Scientist: The target is the Prevent-host-death family protein.

Target sequence: MSATNRVLSSTRRSSDLSKRPAEVFAEAEDHPVTVTRRDGEALVLMSQREADARAGLLRLAAQLIAVTLDDGGSLEERMSTVFPWMLALSPDGRKNCARAVVDAARASFSTDQPHLAIAELTSWRETATALAAGLGVDPVEWLDQDESVAAGPVERP

Starting binder: MQYFFLDLDELEKNRSRFVRDFESMLSRLGEDDLIIIPGEDLVIHIGAKGNTYKVQLKLKNGKVAQFEAEKDFTAEELLEVIQRFAKELKSQ

Structure prediction before any mutation:
């Protein structure tokens, strides 16, 4: 009786692995696939990238718990204790990073999409690393519009 | 302000992954953000302004090319234009 719109489109029988392995592998590269078995617990097939992102999200969750337990001031100050690379960011950068990472983590938890949080954390860490290495100290010297190759946007190829 | 980094050498090693990562960065690129793609003999900077991407290529010898592209460009389309200008810039 239940009209459930479930993740059945991502469910495969174990016989599908034997009969159509390339289709199953291609699907698993896009999203986790549940593989049902007649005589056992269902298993989940996923890419290594997906598995690593999920493990990373669990680690981030533990780190954010430590942030919550810390009473050392502002959010960005507490997060800098857990993520010391944040100290290479400007004061405004630290505030933006702290907010963005927490927001991305909350989005990841609520949607079961770990890549949101992992991408955000990676971007900020790389930004901090670049600043520490002296990159980005000089702003990009953008040319005036009349010095550009074309007066307006280029044509789509 | 965030910096998004792509290694231009990865374009030759794994184009599909490079394009997917580039597409993700373009979709996240805000007006204060910058995509930086360093290569062996040039650096590419991509920023956002209004409804366009602003792209600058700078060779080690100081030669510069800059163009704008509409934000509805796909990552592949933008990359194709970038590679064309890089070739032209190096041939000077």
């Amino acid at each position: 009786m239940s009209a459930t719109n479930r993740v059945l489109s991502s469910t495969r029988r174990s016989s599908d692995l034997s009969k159509r392995p390339a289709e199953v592998f291609a699907e698993a590269e896009d999203h986790p696939v549940t593989v049902t078995r007649r005589d056992g617990e269902a298993l989940v097939l996923m890419s290594q990238r997906e598995a690593d992102a999920r493990a990373g999200l669990l680690r981030l969750a533990a780190q954010l718990i430590a942030v919550t337990l810390d009473d050392g001031g502002s959010l960005e100050e507490r997060m800098s204790t857990v993520f010391p690379w944040m100290l290479a960011l400007s004061p405004d950068g630290r505030k933006n990073c702290a907010r963005a990472v927490v927001d991305a983590a909350r989005a990841s938890f609520s949607t079961d999409q770990p890549h949101l949080a992992i991408a955000e954390l990676t971007s900020w860490r790389e930004t901090a690393t670049a600043l520490a290495a002296g990159l980005g100290v000089d702003p990009v010297e953008w040319l005036d519009q009349d010095e550009s190759v074309a007066a307006g946007p280029v044509e789509r190829p | 302000m965030q910096y998004f980094f792509l290694d231009l050498d990865e374009l030759e090693k794994n184009r599909s992954r490079f394009v997917r990562d580039f597409e993700s960065m373009l979709s996240r690129l805000g007006e204060d953000d910058l995509i930086i793609i360093p290569g062996e003999d040039l650096v590419i900077h991509i920023g956002a302004k209004g409804n366009t991407y602003k792209v600058q290529l700078k060779l080690k010898n100081g030669k510069v090319a800059q163009f704008e592209a509409e934000k509805d460009f796909t990552a592949e389309e933008l990359l194709e234009v970038i590679q064309r200008f890089a070739k032209e810039l190096k041939s000077q």

All structures and outcomes here are computed, with each effect drawn from comparing predicted interfaces rather than from measurement.

What happens with Lys54 to Arg, in the binder's fourth strand?

Colleague: The change is predicted to be harmless, with no real benefit. Lysine lies against the target's Trp142, and arginine does too, plausibly because both offer a long side chain to the flat ring. The starting design remains the reference.

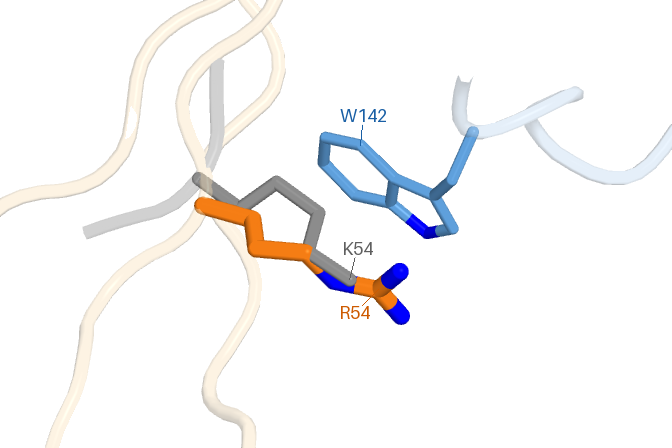
Lys54 to Arg beside Trp142, with the old side chain gray, the new one orange and the target's residues blue. Throughout, dashed lines are the polar contacts of just the one model drawn; only those that persist from model to model count as bonds in the text.

Scientist: And Arg28 to Ile, in the binder's second helix?

Colleague: That mutant is expected to be a weaker binder and is set aside. Arginine touches the target's Ala119 and forms a salt bridge with Glu120. Isoleucine cannot pair with that acid, a likely reason for the loss, though its own placement is uncertain.

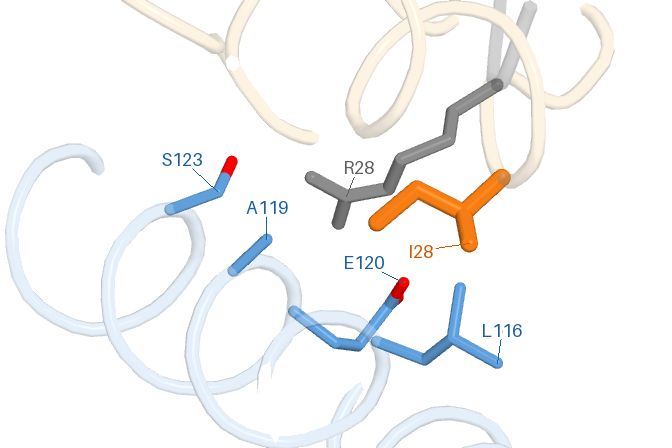
Arg28 to Ile, with the target's Leu116, Ala119, Glu120 and Ser123.

Scientist: How does Phe73 to Leu fare, in a binder loop?

Colleague: The calculation has no preference, so phenylalanine stays. Its ring rests on the target's Val154 and Arg156. Leucine is smaller and still hydrophobic, but the model cannot place it reliably enough to say whether it covers the same surface.

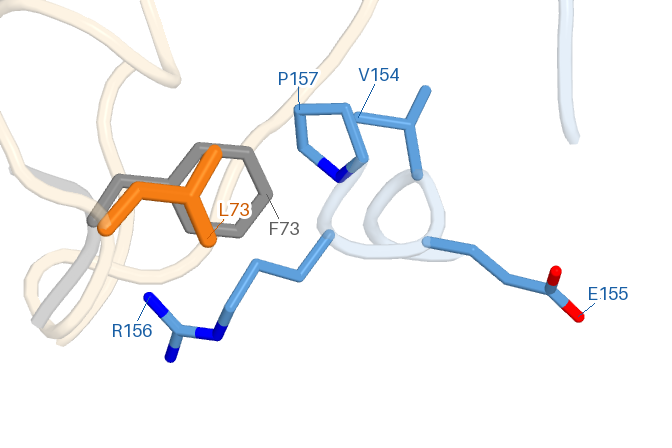
Phe73 to Leu, laid onto the earlier design's pose, with the target's Val154 to Pro157.

Scientist: What about Gln2 to Arg in the first strand, together with Phe67 to Leu in the fifth?

Colleague: The modelled interface is about as good as before, and neither change is kept. Glutamine hydrogen-bonds to the target's Trp124, whereas arginine lies along Ser123 and Trp124 and forms a salt bridge with Glu120. Leucine preserves phenylalanine's contact with the target's Val154, while the binder's Phe5 leaves Ala130. The two changes could be individually neutral or could cancel.

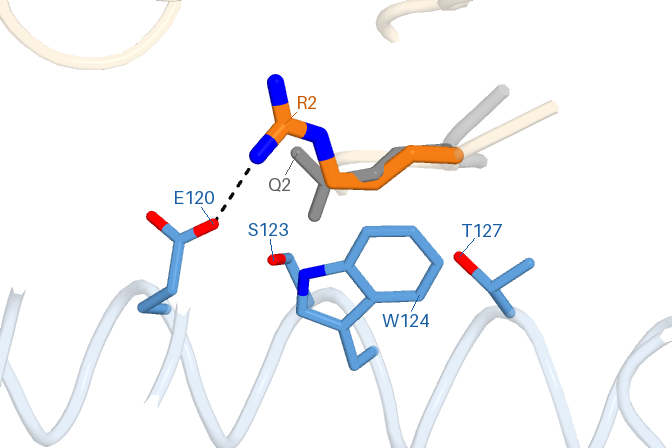
Gln2 to Arg, with the target's Glu120, Ser123, Trp124 and Thr127.

Scientist: Suppose we combine Tyr3 to Phe, in the first strand, with Phe73 to Trp.

Colleague: This mutant is expected to be a stronger binder and becomes the reference. Without the hydroxyl, residue 3 gives up its contact and hydrogen bond with the target's Gly136, but still sits on Thr127 and Ala130 and keeps its backbone bond to Thr127. Tryptophan extends the contact at 73 from the target's Val154 and Arg156 to Glu155 and Pro157.

Scientist: Is anything else lost?

Colleague: The binder's Asp21 loses its salt bridge with Arg49, and its Gln66 and Glu68 lose backbone bonds to Val149 and Val154. The broader ring may outweigh all that, but neither change can be credited alone.

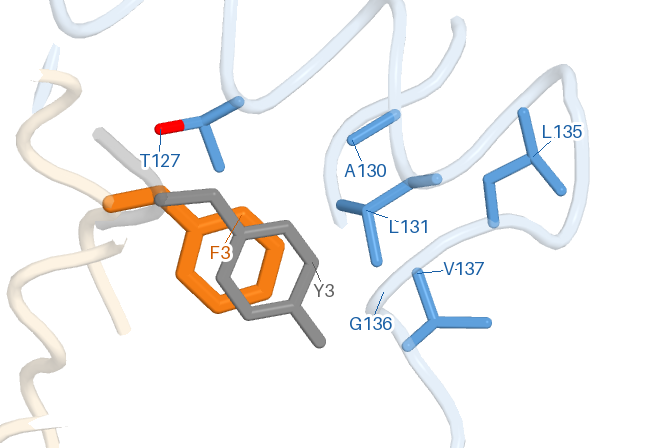
Tyr3 to Phe, with target residues including Thr127, Ala130, Leu131 and Gly136.

Scientist: What does Lys54 to Ile do?

Colleague: It is predicted to be harmless, but earns no place in the reference. Isoleucine meets the target's Trp142 just as lysine and arginine do. That suggests the ring needs some hydrocarbon against it and is indifferent to the positive charge.

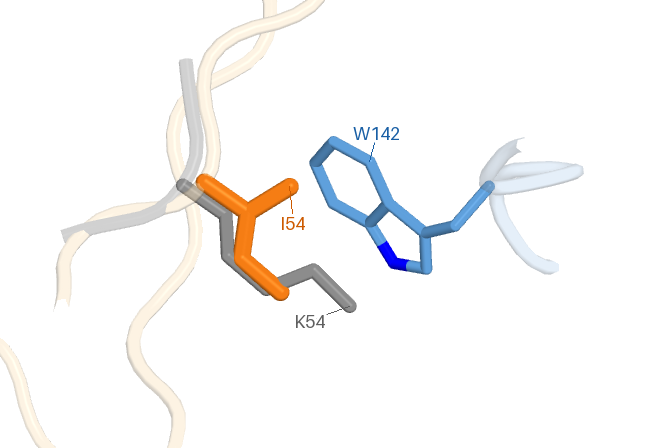
Lys54 to Ile beside the target's Trp142.

Scientist: And Arg28 to Lys, with Gln66 to Arg in the fifth strand?

Colleague: The pair is neither favored nor disfavored, so the reference stands. Lysine maintains the salt bridge with the target's Glu120. Gln66 lies on the target's Trp142 and Leu143 and hydrogen-bonds to the Leu143 backbone, while arginine only grazes that loop. The binder's Lys54 gains contact with Leu143, but its Leu34 and His45 leave Val140, and its Gln56 loses a bond to Glu141. These contacts don't explain why the result holds up.

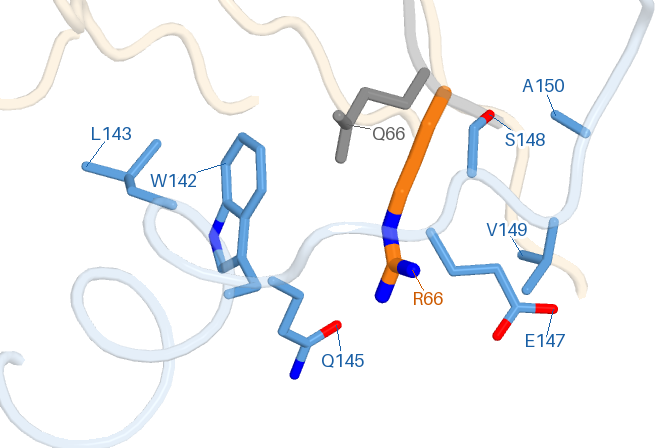
Gln66 to Arg, with target residues including Trp142, Leu143, Gln145 and Val149.

Scientist: How about Phe67 to Gln?

Colleague: The modelled interface neither improves nor deteriorates, and the change is dropped. Glutamine retains the contact with the target's Val154, adds Pro153 and hydrogen-bonds to the Val154 backbone. Meanwhile the binder's Val81 and Arg84 pick up Val154, as its Trp73 loses Val154 and Glu155. It looks like an even exchange, with no strict need for a ring at 67.

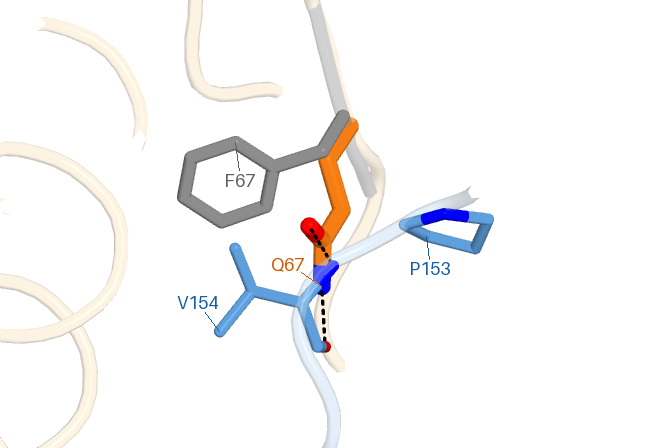
Phe67 to Gln, with the target's Pro153 and Val154.

Scientist: What comes of Asp72 to Gly, in a loop, plus Glu77 to Ile, in the third helix?

Colleague: Together they are predicted to be harmless, without a gain to carry forward. Both acids form salt bridges with the target's Arg156, and both bridges disappear. Glycine hardly reaches Arg156, and isoleucine keeps only the contact with Pro157, which the binder's Trp73 and Glu80 lose. Perhaps these charge pairs add little, since water competes for charged groups.

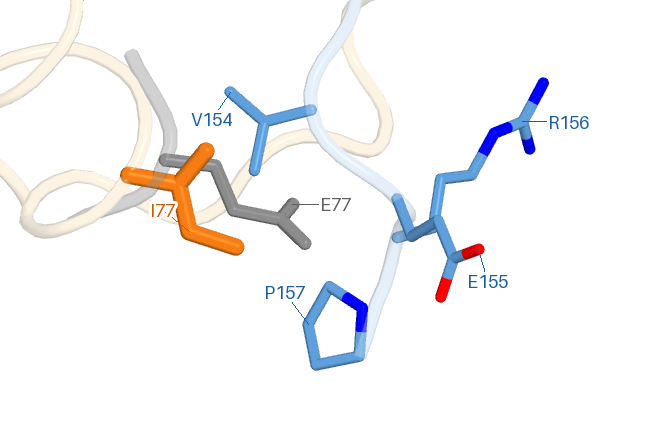
Glu77 to Ile, with the target's Val154, Glu155, Arg156 and Pro157.

Scientist: Back in the first strand, what about Phe5 to Val?

Colleague: Predicted binding is about the same, so Phe5 stays. Phenylalanine rests on the target's Glu126, whereas valine meets Leu135, as the binder's Ile36 now does. The binder's Arg17 also leaves the target's Arg49. New hydrophobic contact may make up for the lost ring.

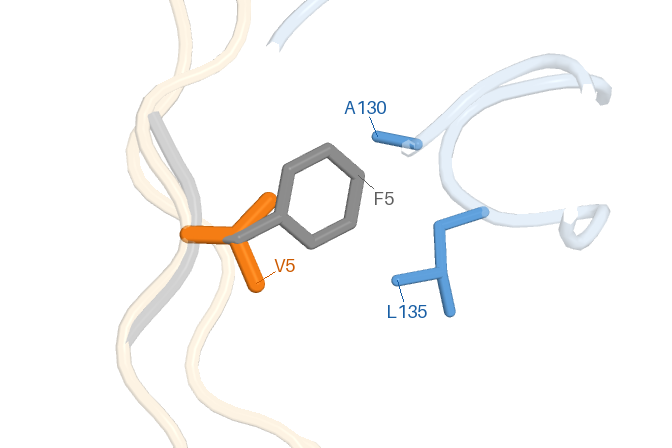
Phe5 to Val, with the old binder laid onto the new pose beside the target's Ala130 and Leu135.

Scientist: And Met1 to Pro, at the binder's amino terminus?

Colleague: The modelled interface improves, and this mutant is the new reference. Methionine only brushes the target's Trp124 and Thr127. Proline settles against Val137, and the binder's Leu34 gains contact with Pro139. A compact, rigid ring probably suits this hydrophobic target loop better than a flexible chain.

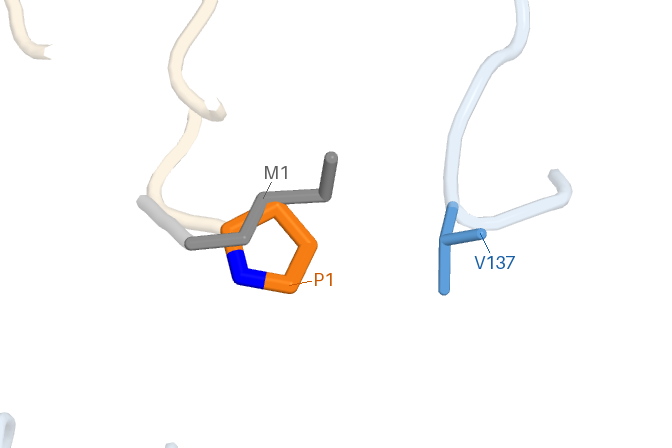
Met1 to Pro beside the target's Val137.

Scientist: With Pro1 in place, how does Lys54 to Arg compare?

Colleague: Again the calculation is indifferent, and lysine is retained. Either side chain lies on the target's Trp142. The binder's Phe3 loses contact with Leu135 and its Val64 with Leu143, apparently at little cost.

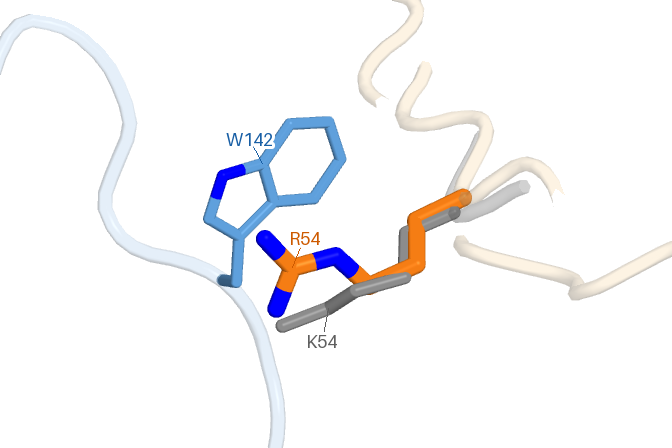
Lys54 to Arg next to the target's Trp142.

Scientist: What about Pro1 to Arg along with Phe85 to Tyr, in the third helix?

Colleague: That combination is predicted to be harmful and is not adopted. Arginine gives up the target's Val137 and makes only glancing contacts, much as methionine does. Tyrosine touches the target's Ala151 and Val154 just like phenylalanine, and hydrogen bonds rearrange along the target's helix around Ser123. Losing proline is a plausible cause, but the added hydroxyl could also contribute.

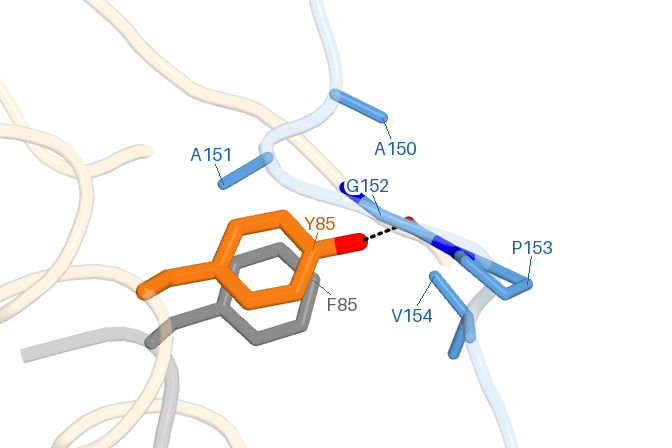
Phe85 to Tyr, with the target's Ala150 to Val154.

Scientist: How does Arg17 to Leu turn out, in the second helix?

Colleague: It is predicted to make little difference, so the reference is unchanged. Arginine sits against the target's like-charged Arg49, but also hydrogen-bonds to the backbone of the target's Glu29. Leucine keeps the Arg49 contact while removing both the repulsion and the bond, which may offset each other.

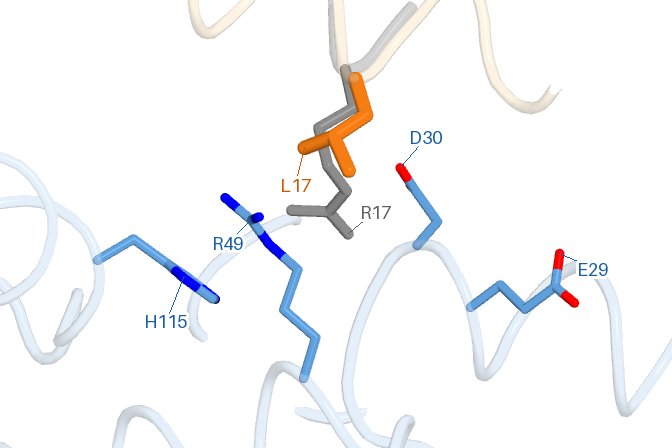
Arg17 to Leu, with the target's Glu29, Asp30, Arg49 and His115.

Scientist: And Gln2 to Arg, this time with His45 to Tyr in the third strand?

Colleague: The calculation favors this mutant, which becomes the reference. Here glutamine hydrogen-bonds to the target's Glu120 and Ser123. Arginine makes a salt bridge with Glu120 and lies along Ser123 and Trp124. The binder's Phe4 gains contact with Ser123, while its Phe3 loses a backbone bond there. Tyrosine, like histidine, touches the target's Val140, and its larger ring may cover it better.

Scientist: Can we tell which change matters?

Colleague: No. Arg2 forms the same salt bridge in the earlier neutral mutant, but both the accompanying change and the background differ.

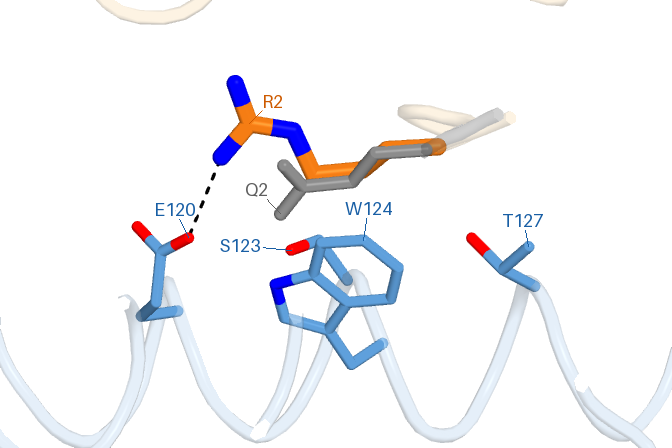
Gln2 to Arg among the target's Glu120, Ser123, Trp124 and Thr127.

Scientist: What happens with Asp32 to Gly, in a loop, and Gln83 to Glu, in the third helix?

Colleague: The modelled interface deteriorates, so both are discarded. Neither position has a lasting contact with the target, before or after, and the binder's Arg2 even gains a hydrogen bond to Ser123. The contacts don't account for the loss, though an effect on the binder's own fold is possible.

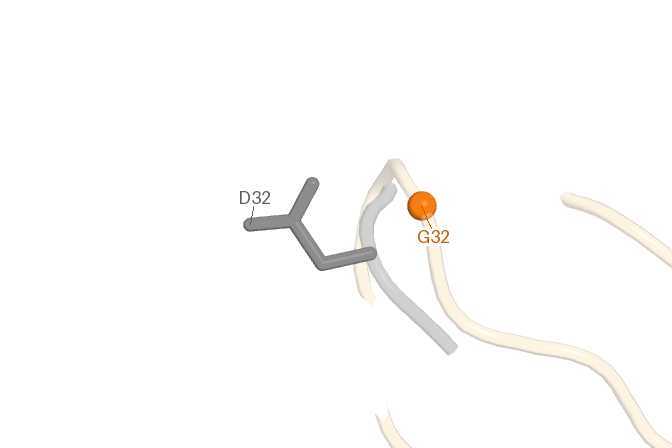
Asp32 to Gly, with no target residue close enough to be drawn.

Scientist: And Gln66 to Arg combined with Glu77 to Gln?

Colleague: This mutant is expected to be a much weaker binder, and the reference holds. It replaces the glutamine bonded to the target's Leu143 backbone and removes an acid paired with Arg156. Neither new side chain can be placed with confidence. Earlier mutants tolerate Arg66 or an uncharged residue at 77, so the combination or the newer background may be responsible.

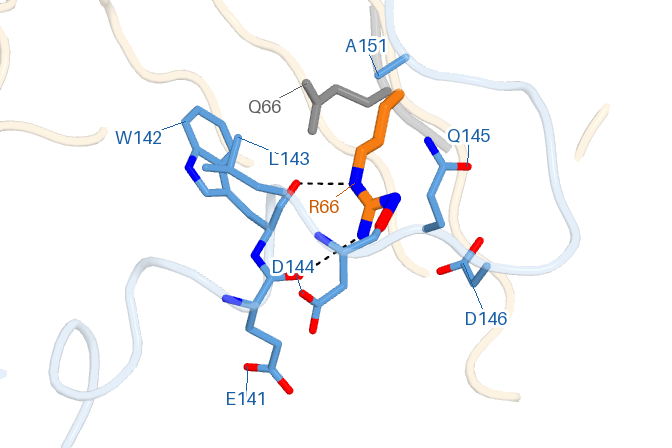
Gln66 to Arg, with target residues including Glu141, Trp142, Leu143 and Asp144.

Scientist: What about Arg28 to Asp with Glu77 to Asp?

Colleague: The pair is strongly disfavored by the calculation and is left out. Asp77 preserves glutamate's contacts with the target's Arg156 and Pro157, salt bridge included. Asp28, however, puts a negative charge beside the target's Glu120, turning attraction into repulsion. The binder's Arg2 also leaves Ser123, and its Phe3 leaves Leu131. The charge reversal is the likelier cause, consistent with the isoleucine and lysine results at 28, though it is not isolated.

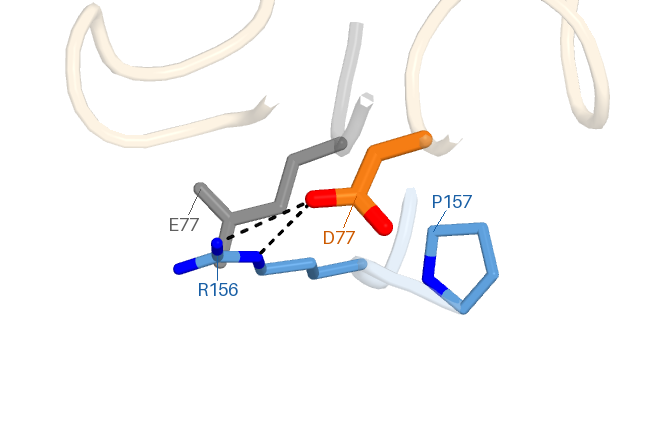
Glu77 to Asp, with the target's Arg156 and Pro157.

Scientist: Which design is best overall?

Colleague: The one carrying Met1 to Pro, Gln2 to Arg, Tyr3 to Phe, His45 to Tyr and Phe73 to Trp. It has a confidently modelled interface and is expected to be a much stronger binder than the starting design.

Final binder: PRFFFLDLDELEKNRSRFVRDFESMLSRLGEDDLIIIPGEDLVIYIGAKGNTYKVQLKLKNGKVAQFEAEKDWTAEELLEVIQRFAKELKSQ

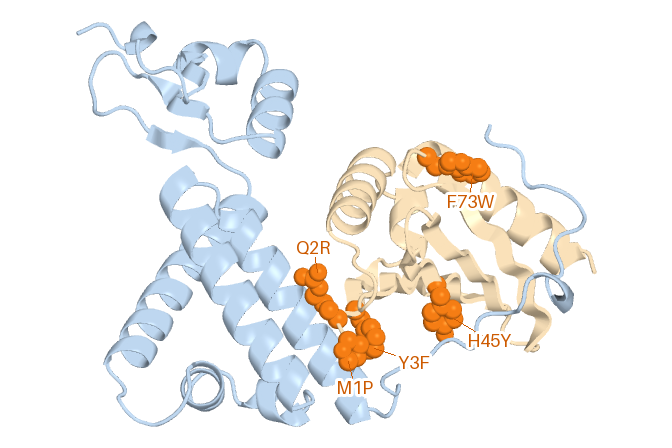
The whole final complex, with the target pale blue, the binder pale orange and the side chains that differ from the start as orange spheres.

Scientist: So what does this target want from a binder?

Colleague: Along the target's helix, the predictions favor a positive side chain at binder position 28, facing Glu120. The best design also pairs Arg2 with that acid and lays Phe3 across Thr127, Ala130 and Leu131. On the following loop, the calculation favors compact proline at 1 against Val137, the only gain traced to a single change. The binder's Leu34 and Tyr45 cover Val140, and its Gln56 and Gln66 lie on Trp142 while hydrogen-bonding to the nearby backbone.

At the target's tail, the favored design spreads a broad aromatic, Trp73, from Val154 to Pro157, supported by the binder's Val81 and Phe85. Acids at 72 and 77 complement Arg156, though one mutant does without them. Binder positions 5, 17, 54 and 67 tolerate the alternatives tried.

The predictions argue against a hydrophobic or acidic residue at 28, against pairing Arg66 with Gln77 or Arg1 with Tyr85, and against assuming that positions away from the target, such as 32 and 83, are free to change.